Researcher: How can a binder cover exposed hydrophobic side chains on a strand and nearby helix while also satisfying the polar groups around them? That is the problem at this site on Staphylococcus D-mannonate oxidoreductase.

The target sequence: MLQSLIIGMNQEKGEAVAKRIEGMGGKAIFIVANVIDKKAVEKAKTIVHNTFGKIDILINGAGENHP

The starting nanobody: QVQLQESGGGLVQAGGSLRLSCAASGSISSSNAMGWYRQAPGKEREFVAGITSGGRTDYADSVKGRFTISRDNAKNTVYLQMNSLKPEDTAVYYCAVAGVRIGSSWRYYNDLPAYWGQGTQVTVSS

The two are predicted to dock like this:
């Protein structure tokens, strides 16, 4: 089962992305963090990996700020 | 950029009360989850209370029933009402942009918040 990590400062947008992924049959975790702060993003990924397991997909900036 | 300013700390007798405020500015909106954290001398920073944009709250076990987090979205401000204060509540209190959503649940982690305020000192004398 694919687990998506969504990182962004906007809770409303992050929740919307998470709910969309869940509606498509996926699992999603949303973390409030600033995507331009590389240390904060890497810390978030590490904590989620150690606590919740493998992350298959990373979405920064609530899905729209990442190629 | 994100700016957080805590206020309302001070010296208080055990059993007393204080109300902390966190004024947010910059790119923080009323749609962000916010949290209060504290750090006592010689200890790691720990989660105290969190509140989502929708108003759902969570508390550390050590403060449940004594502390209440609230927010005023019109003022872009988060509050922490601290009642029945104990000497072990002595710490610098920090406001933070925080929160992790997992399914329908929200969790707060000690070392995760992206942005912190400057902190406000709370000292509780016995």
């Amino acid at each position: 089962m694919l687990q998506s990590l969504i990182i962004g400062m906007n809770q409303e947008k992050g929740e919307a992305v998470a709910k969309r992924i869940e509606g498509m049959g996926g699992k999603a975790i949303f973390i409030v963090a600033n995507v331009i702060d590389k240390k904060a993003v890497e810390k978030a990924k590490t904590i989620v990996h150690n606590t919740f397991g493998k992350i298959d997909i990373l979405i920064n900036g609530a899905g729209e700020n990442h190629p | 950029q994100v700016q957080l300013q805590e206020s309302g700390g001070g010296l208080v007798q055990a059993g007393g009360s204080l109300r902390l405020s966190c004024a947010a500015s910059g790119s923080i909106s009323s749609s962000n989850a916010m949290g209060w954290y504290r750090q006592a001398p010689g200890k790691e920073r720990e989660f105290v209370a969190g509140i989502t944009s929708g108003g759902r709250t969570d508390y550390a076990d050590s403060v449940k029933g004594r502390f209440t987090i609230s927010r005023d979205n019109a003022k872009n401000t988060v509050y922490l009402q601290m009642n029945s204060l104990k000497p072990e509540d002595t710490a610098v209190y920090y406001c933070a942009v925080a929160g992790v959503r997992i399914g329908s649940s929200w969790r707060y982690y000690n070392d995760l918040p992206a942005y912190w305020g400057q902190g406000t000192q709370v000292t509780v004398s016995s």

Modeller: All structures and binding outcomes here are computed predictions, not observations. Numbering runs sequentially along each chain, without an antibody scheme. Each trial changes the binder's running best and is compared with it.

Researcher: What does p.Gly99Arg + p.Val100Asn do in CDR3?

Modeller: Predicted binding is reduced. Gly99 grazes the target strand from Phe30 to Val32, and Val100 rests against target Ile31. Arginine may crowd the strand while asparagine weakens a hydrophobic contact, but the variant has no reliable pose to confirm this.

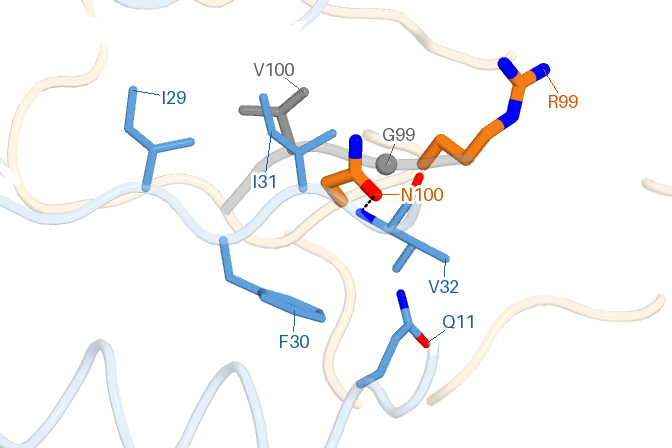
The changes p.Gly99Arg + p.Val100Asn, with old side chains gray, new ones orange, and target residues including Phe30, Ile31 and Val32 blue. The close-ups each come from a single predicted structure, whose polar contacts are dashed; the text goes by what most predictions agree on, which may be fewer bonds.

Researcher: And p.Tyr109Arg + p.Asp111Asn, further along CDR3?

Modeller: It scores below the start. Tyr109 lies against target Ile47, and Asp111's backbone hydrogen-bonds to target Lys43. The new contacts are uncertain, but a more positive loop may suit that lysine poorly.

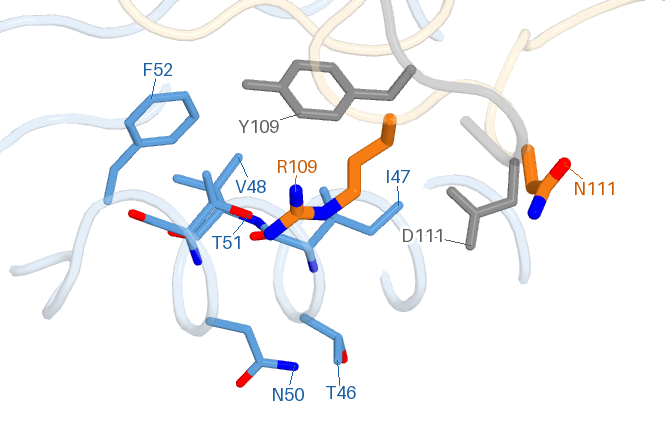
The p.Tyr109Arg + p.Asp111Asn variant laid onto the earlier pose, with target Ile47, Thr51 and Phe52.

Researcher: What about p.Ser29Asn + p.Gly103Ala?

Modeller: This reduces predicted binding. Ser29 in CDR1 has no stable contact, and Gly103 in CDR3 only brushes target Glu22 and Ala28, so the contacts don't explain it.

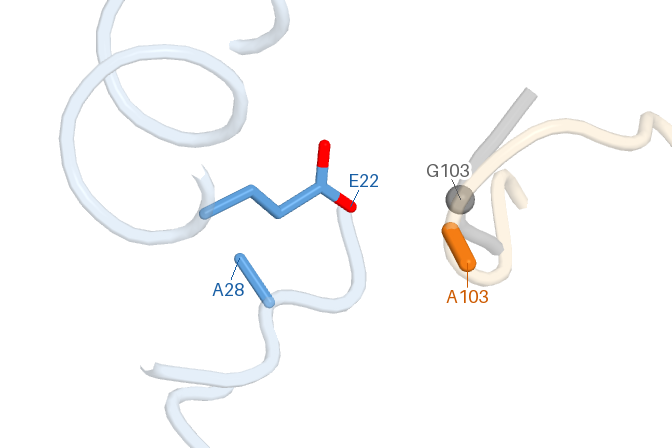
The change p.Gly103Ala with target Glu22 and Ala28.

Researcher: How does p.Ala33Gln + p.Gly103Tyr fare?

Modeller: The pair scores below the running best. In CDR1, binder Ala33 hydrogen-bonds through its backbone to target Gln11. Both replacements add bulk, so crowding is plausible, though the variant cannot be placed reliably.

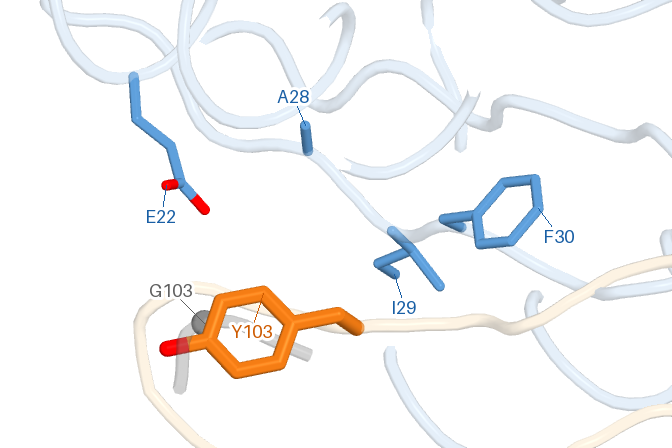
The change p.Gly103Tyr overlaid on the earlier pose, with target Glu22, Ala28 and Phe30.

Researcher: And p.Gly99Tyr + p.Val100Leu?

Modeller: Predicted binding is reduced, with no dependable pose. Leucine preserves the hydrophobic character facing target Ile31, but both residues grow, and room along the strand may be limited.

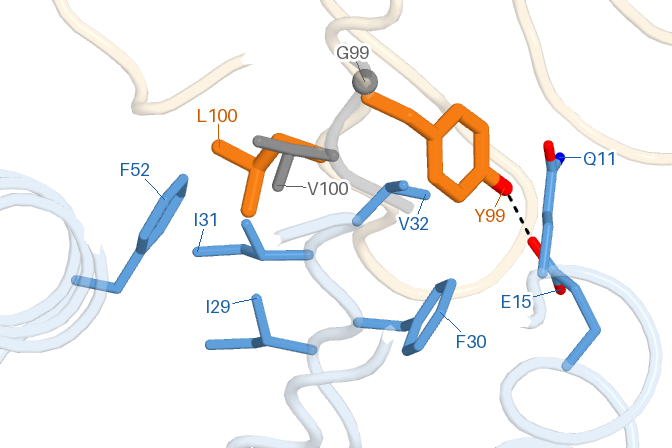
The changes p.Gly99Tyr + p.Val100Leu with target Phe30, Ile31 and Val32.

Researcher: What comes of p.Ser31Asp + p.Tyr109Gln?

Modeller: It scores below the start. Ser31 in CDR1 skims target Asn10, Gln11 and Glu12. Aspartate might repel that glutamate, and glutamine may cover target Ile47 less well than a ring does; the new geometry is unresolved.

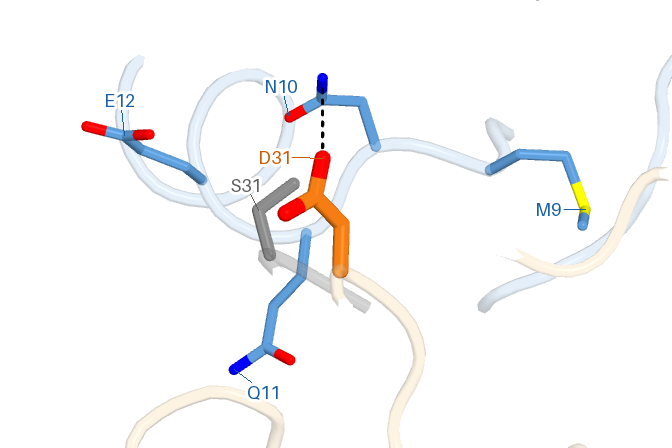
The change p.Ser31Asp with target Asn10, Gln11 and Glu12.

Researcher: What about p.Ser31Thr + p.Arg101Val?

Modeller: Predicted binding is reduced. Arg101 in CDR3 forms a salt bridge with target Glu22 and meets target Phe30 through both packing and a backbone hydrogen bond. Valine cannot make the bridge, a likely cost, although its placement is unknown and threonine may contribute.

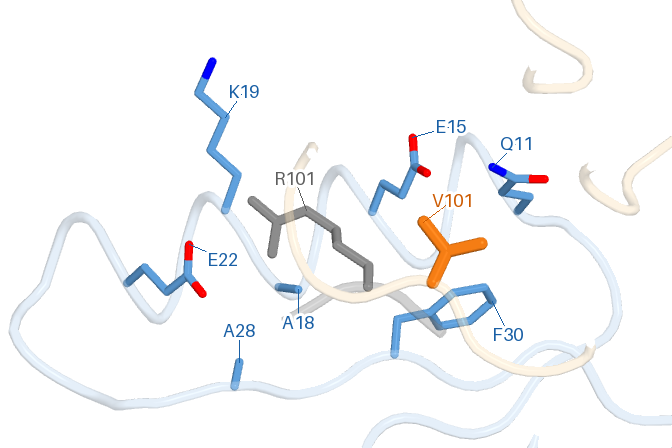
The change p.Arg101Val with target Glu15, Glu22 and Phe30.

Researcher: And p.Asn32Lys + p.Leu112Pro?

Modeller: That scores below the running best. Asn32 in CDR1 hydrogen-bonds to the backbone of target Met9, while Leu112 in CDR3 nestles among target Ile31, Ala44 and Ile47. No clear pose emerges; lysine may lose the bond, and proline may distort the loop.

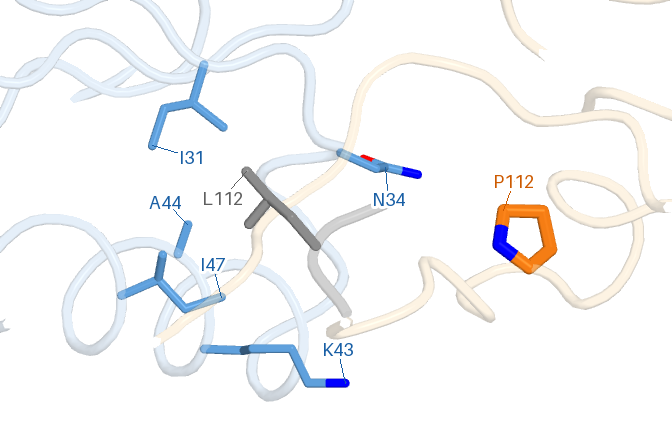
The change p.Leu112Pro overlaid on the earlier pose, with target Ile31, Ala44 and Ile47.

Researcher: How about p.Ala98Pro + p.Ile102Phe in CDR3?

Modeller: The pair reduces predicted binding. Ala98 lightly touches target Val32, and Ile102 sits against target Ile29 and Phe52. Proline could strain the backbone, or phenylalanine could be too large, but the new contacts are uncertain.

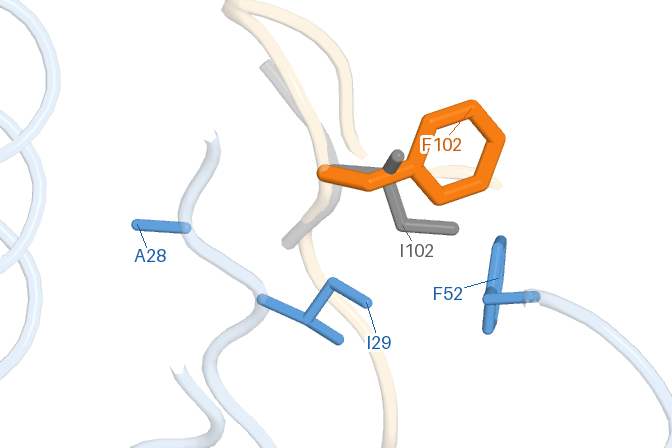
The change p.Ile102Phe with target Ala28, Ile29 and Phe52.

Researcher: What does p.Asn32Gln + p.Ser53Glu give?

Modeller: It scores below the start, without a trustworthy pose. Ser53 in CDR2 hydrogen-bonds to target Gln11, as Asn32 does to target Met9. Longer side chains may overshoot those partners.

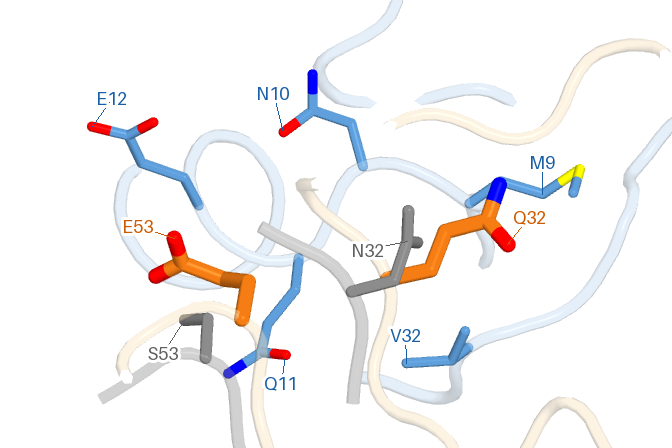
The changes p.Asn32Gln + p.Ser53Glu with target Met9, Gln11 and Glu12.

Researcher: And p.Val100Glu + p.Ile102Arg?

Modeller: Predicted binding is reduced. The original residues cover target Ile29, Ile31 and Phe52. The variant's placement is doubtful, but stripping water from charges against this hydrophobic patch is probably costly.

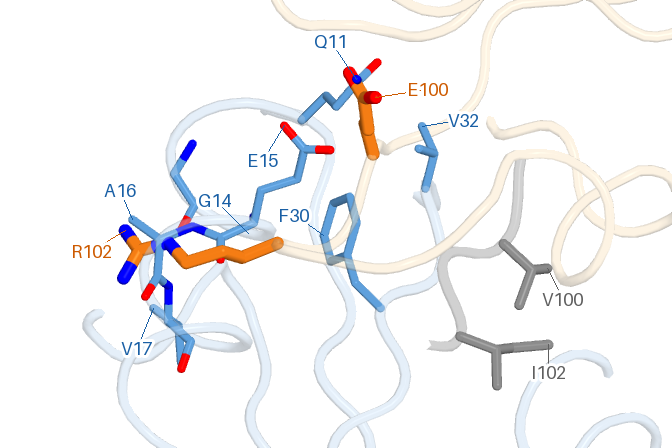
The p.Val100Glu + p.Ile102Arg variant laid onto the earlier pose, with target Gln11, Glu15 and Phe30.

Researcher: What about p.Ser53Tyr + p.Val100Thr?

Modeller: This scores below the running best, still the starting design. Tyrosine may be too big for serine's bond to target Gln11, and threonine would bring a hydroxyl toward target Ile31. Without a settled pose, both remain guesses.

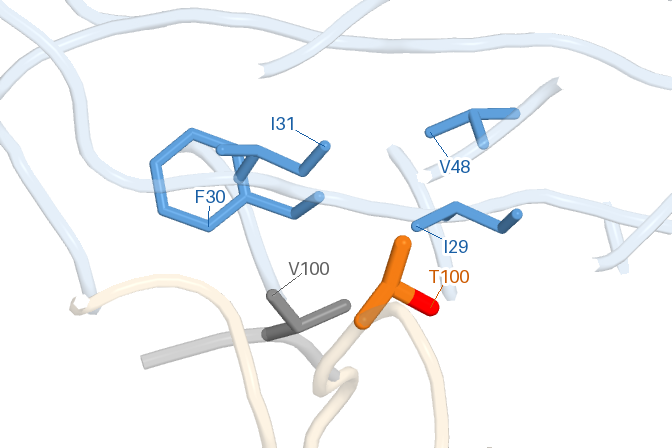
The change p.Val100Thr with target Ile29, Phe30 and Ile31.

Researcher: How does p.Ala33Pro + p.Ser53Thr fare?

Modeller: Predicted binding is greatly improved, and both changes carry forward. Pro33 trades alanine's backbone hydrogen bond for packing against target Gln11 and Val32. Thr53 keeps the hydrogen bond to target Gln11 and adds a backbone bond and packing there. Elsewhere, binder Arg101 gains a salt bridge to target Glu15, while binder Val97 loses its packing against target Val32. Proline may stiffen CDR1 while threonine's methyl fills a small gap, but neither can be credited alone.

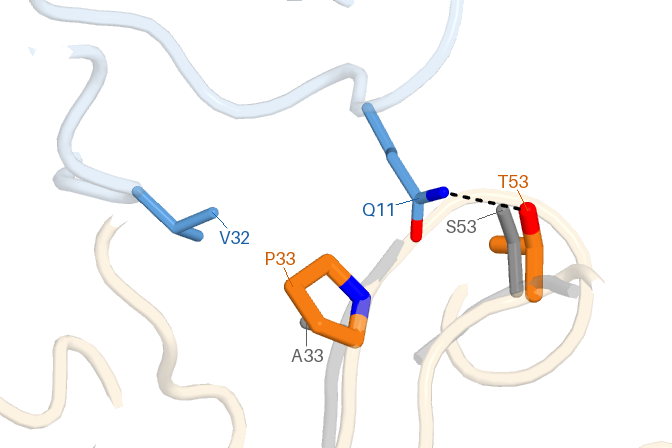
The changes p.Ala33Pro + p.Ser53Thr with target Gln11 and Val32.

Researcher: And p.Pro33Val + p.Ile102Leu?

Modeller: It scores below the new running best. Val33 touches target Gln11 but lacks proline's contact with target Val32. Leu102 reaches target Ile29 and Phe52, whereas isoleucine in the running best meets only the latter. Losing proline's packing and rigidity may outweigh that extra contact.

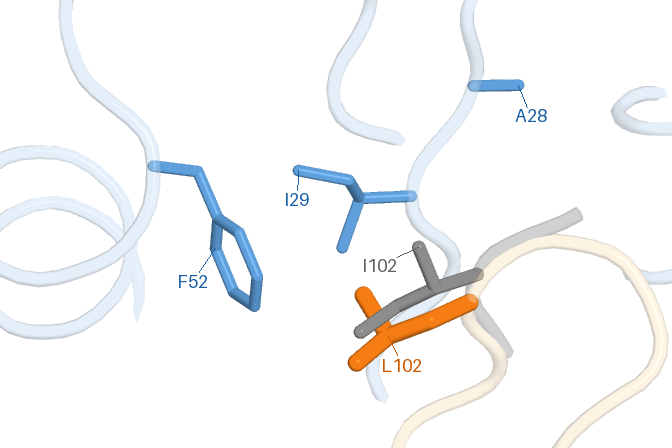
The change p.Ile102Leu with target Ala28, Ile29 and Phe52.

Researcher: What comes of p.Ser31Thr + p.Leu112Phe?

Modeller: Predicted binding is greatly reduced, and the pose is unresolved. In the running best, Ser31 shares a backbone hydrogen bond with target Gln11, which threonine could in principle keep. Phenylalanine may not fit leucine's place among target Ile31, Ala44 and Ile47.

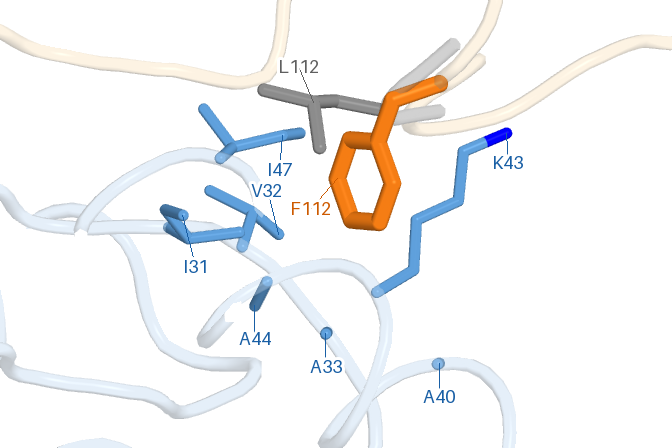
The change p.Leu112Phe with target Ile31, Ala44 and Ile47.

Researcher: And p.Gly103Lys + p.Leu112Phe?

Modeller: It scores far below the running best, again with no reliable pose. Lysine replaces a glycine near target Glu22, yet any attraction is evidently insufficient. Two large losses sharing Phe112 suggest that its ring fits poorly, though neither isolates it.

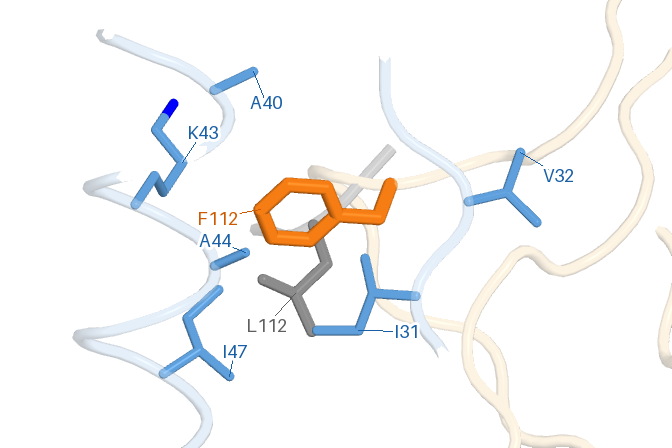
The change p.Leu112Phe with target Ile31, Lys43, Ala44 and Ile47.

Researcher: What about p.Ser31Ile + p.Ile102Thr?

Modeller: Predicted binding is improved, and both changes are kept. Binder Ile31 retains the backbone bond to target Gln11, and Thr102 meets target Ile29 as well as Phe52. Binder Ile28 now rests on target Met9, and binder Asn32 gains a bond to target Gln11's backbone and packing against target Val32. Binder Arg101 loses its bridge to target Glu15 and its packing against target Phe30. The gain may come from CDR1 settling closer, but the two changes' effects cannot be separated.

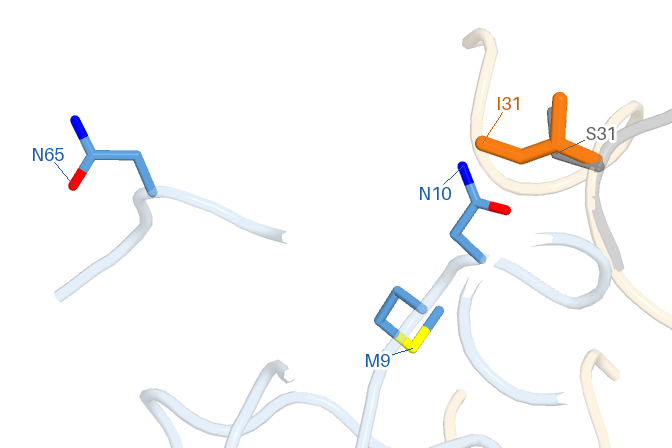
The change p.Ser31Ile with target Met9, Asn10 and Asn65.

Researcher: Which design is best overall?

Modeller: The one carrying p.Ser31Ile + p.Ala33Pro + p.Ser53Thr + p.Ile102Thr. It scores far above the start, with moderate confidence in its predicted interface.

Its sequence: QVQLQESGGGLVQAGGSLRLSCAASGSISSINPMGWYRQAPGKEREFVAGITTGGRTDYADSVKGRFTISRDNAKNTVYLQMNSLKPEDTAVYYCAVAGVRTGSSWRYYNDLPAYWGQGTQVTVSS

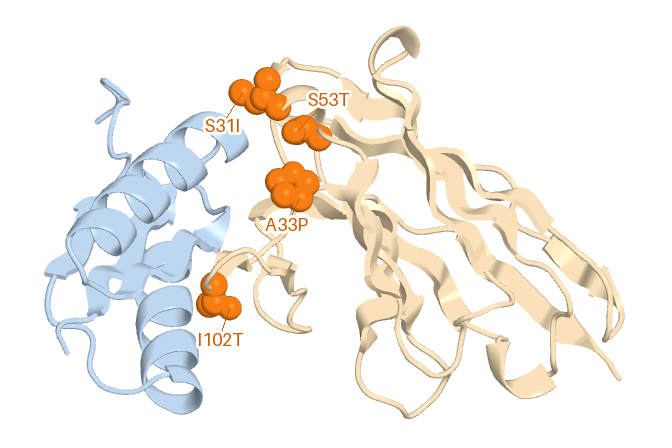
The whole final complex, with the target pale blue, the binder pale orange and side chains that differ from the start as orange spheres.

Researcher: What does this target want from a binder?

Modeller: Around target Met9, Gln11 and Val32, the predictions favor compact residues that together supply packing and hydrogen bonds: binder Asn32, Pro33 and Thr53, with a backbone bond from binder Ile31.

Along the target strand, they favor backbone pairing by binder Gly99 and Arg101, whose positive charge also meets target Glu22. Modest, branched side chains, binder Val100 and Thr102, cover target Ile29, Ile31 and Phe52, while aliphatic Leu112 fits against target Ala44 and Ile47. The binder's aromatic Trp106, Tyr109 and Tyr115 extend the interface, though only Tyr109 is tested by a change.

The predictions disfavor designs with added bulk at binder positions 99 and 103, long side chains at 32, 33 and 53, charges at 100 and 102, or proline or phenylalanine at 112. Because every trial pairs two changes, each single-position preference remains an inference.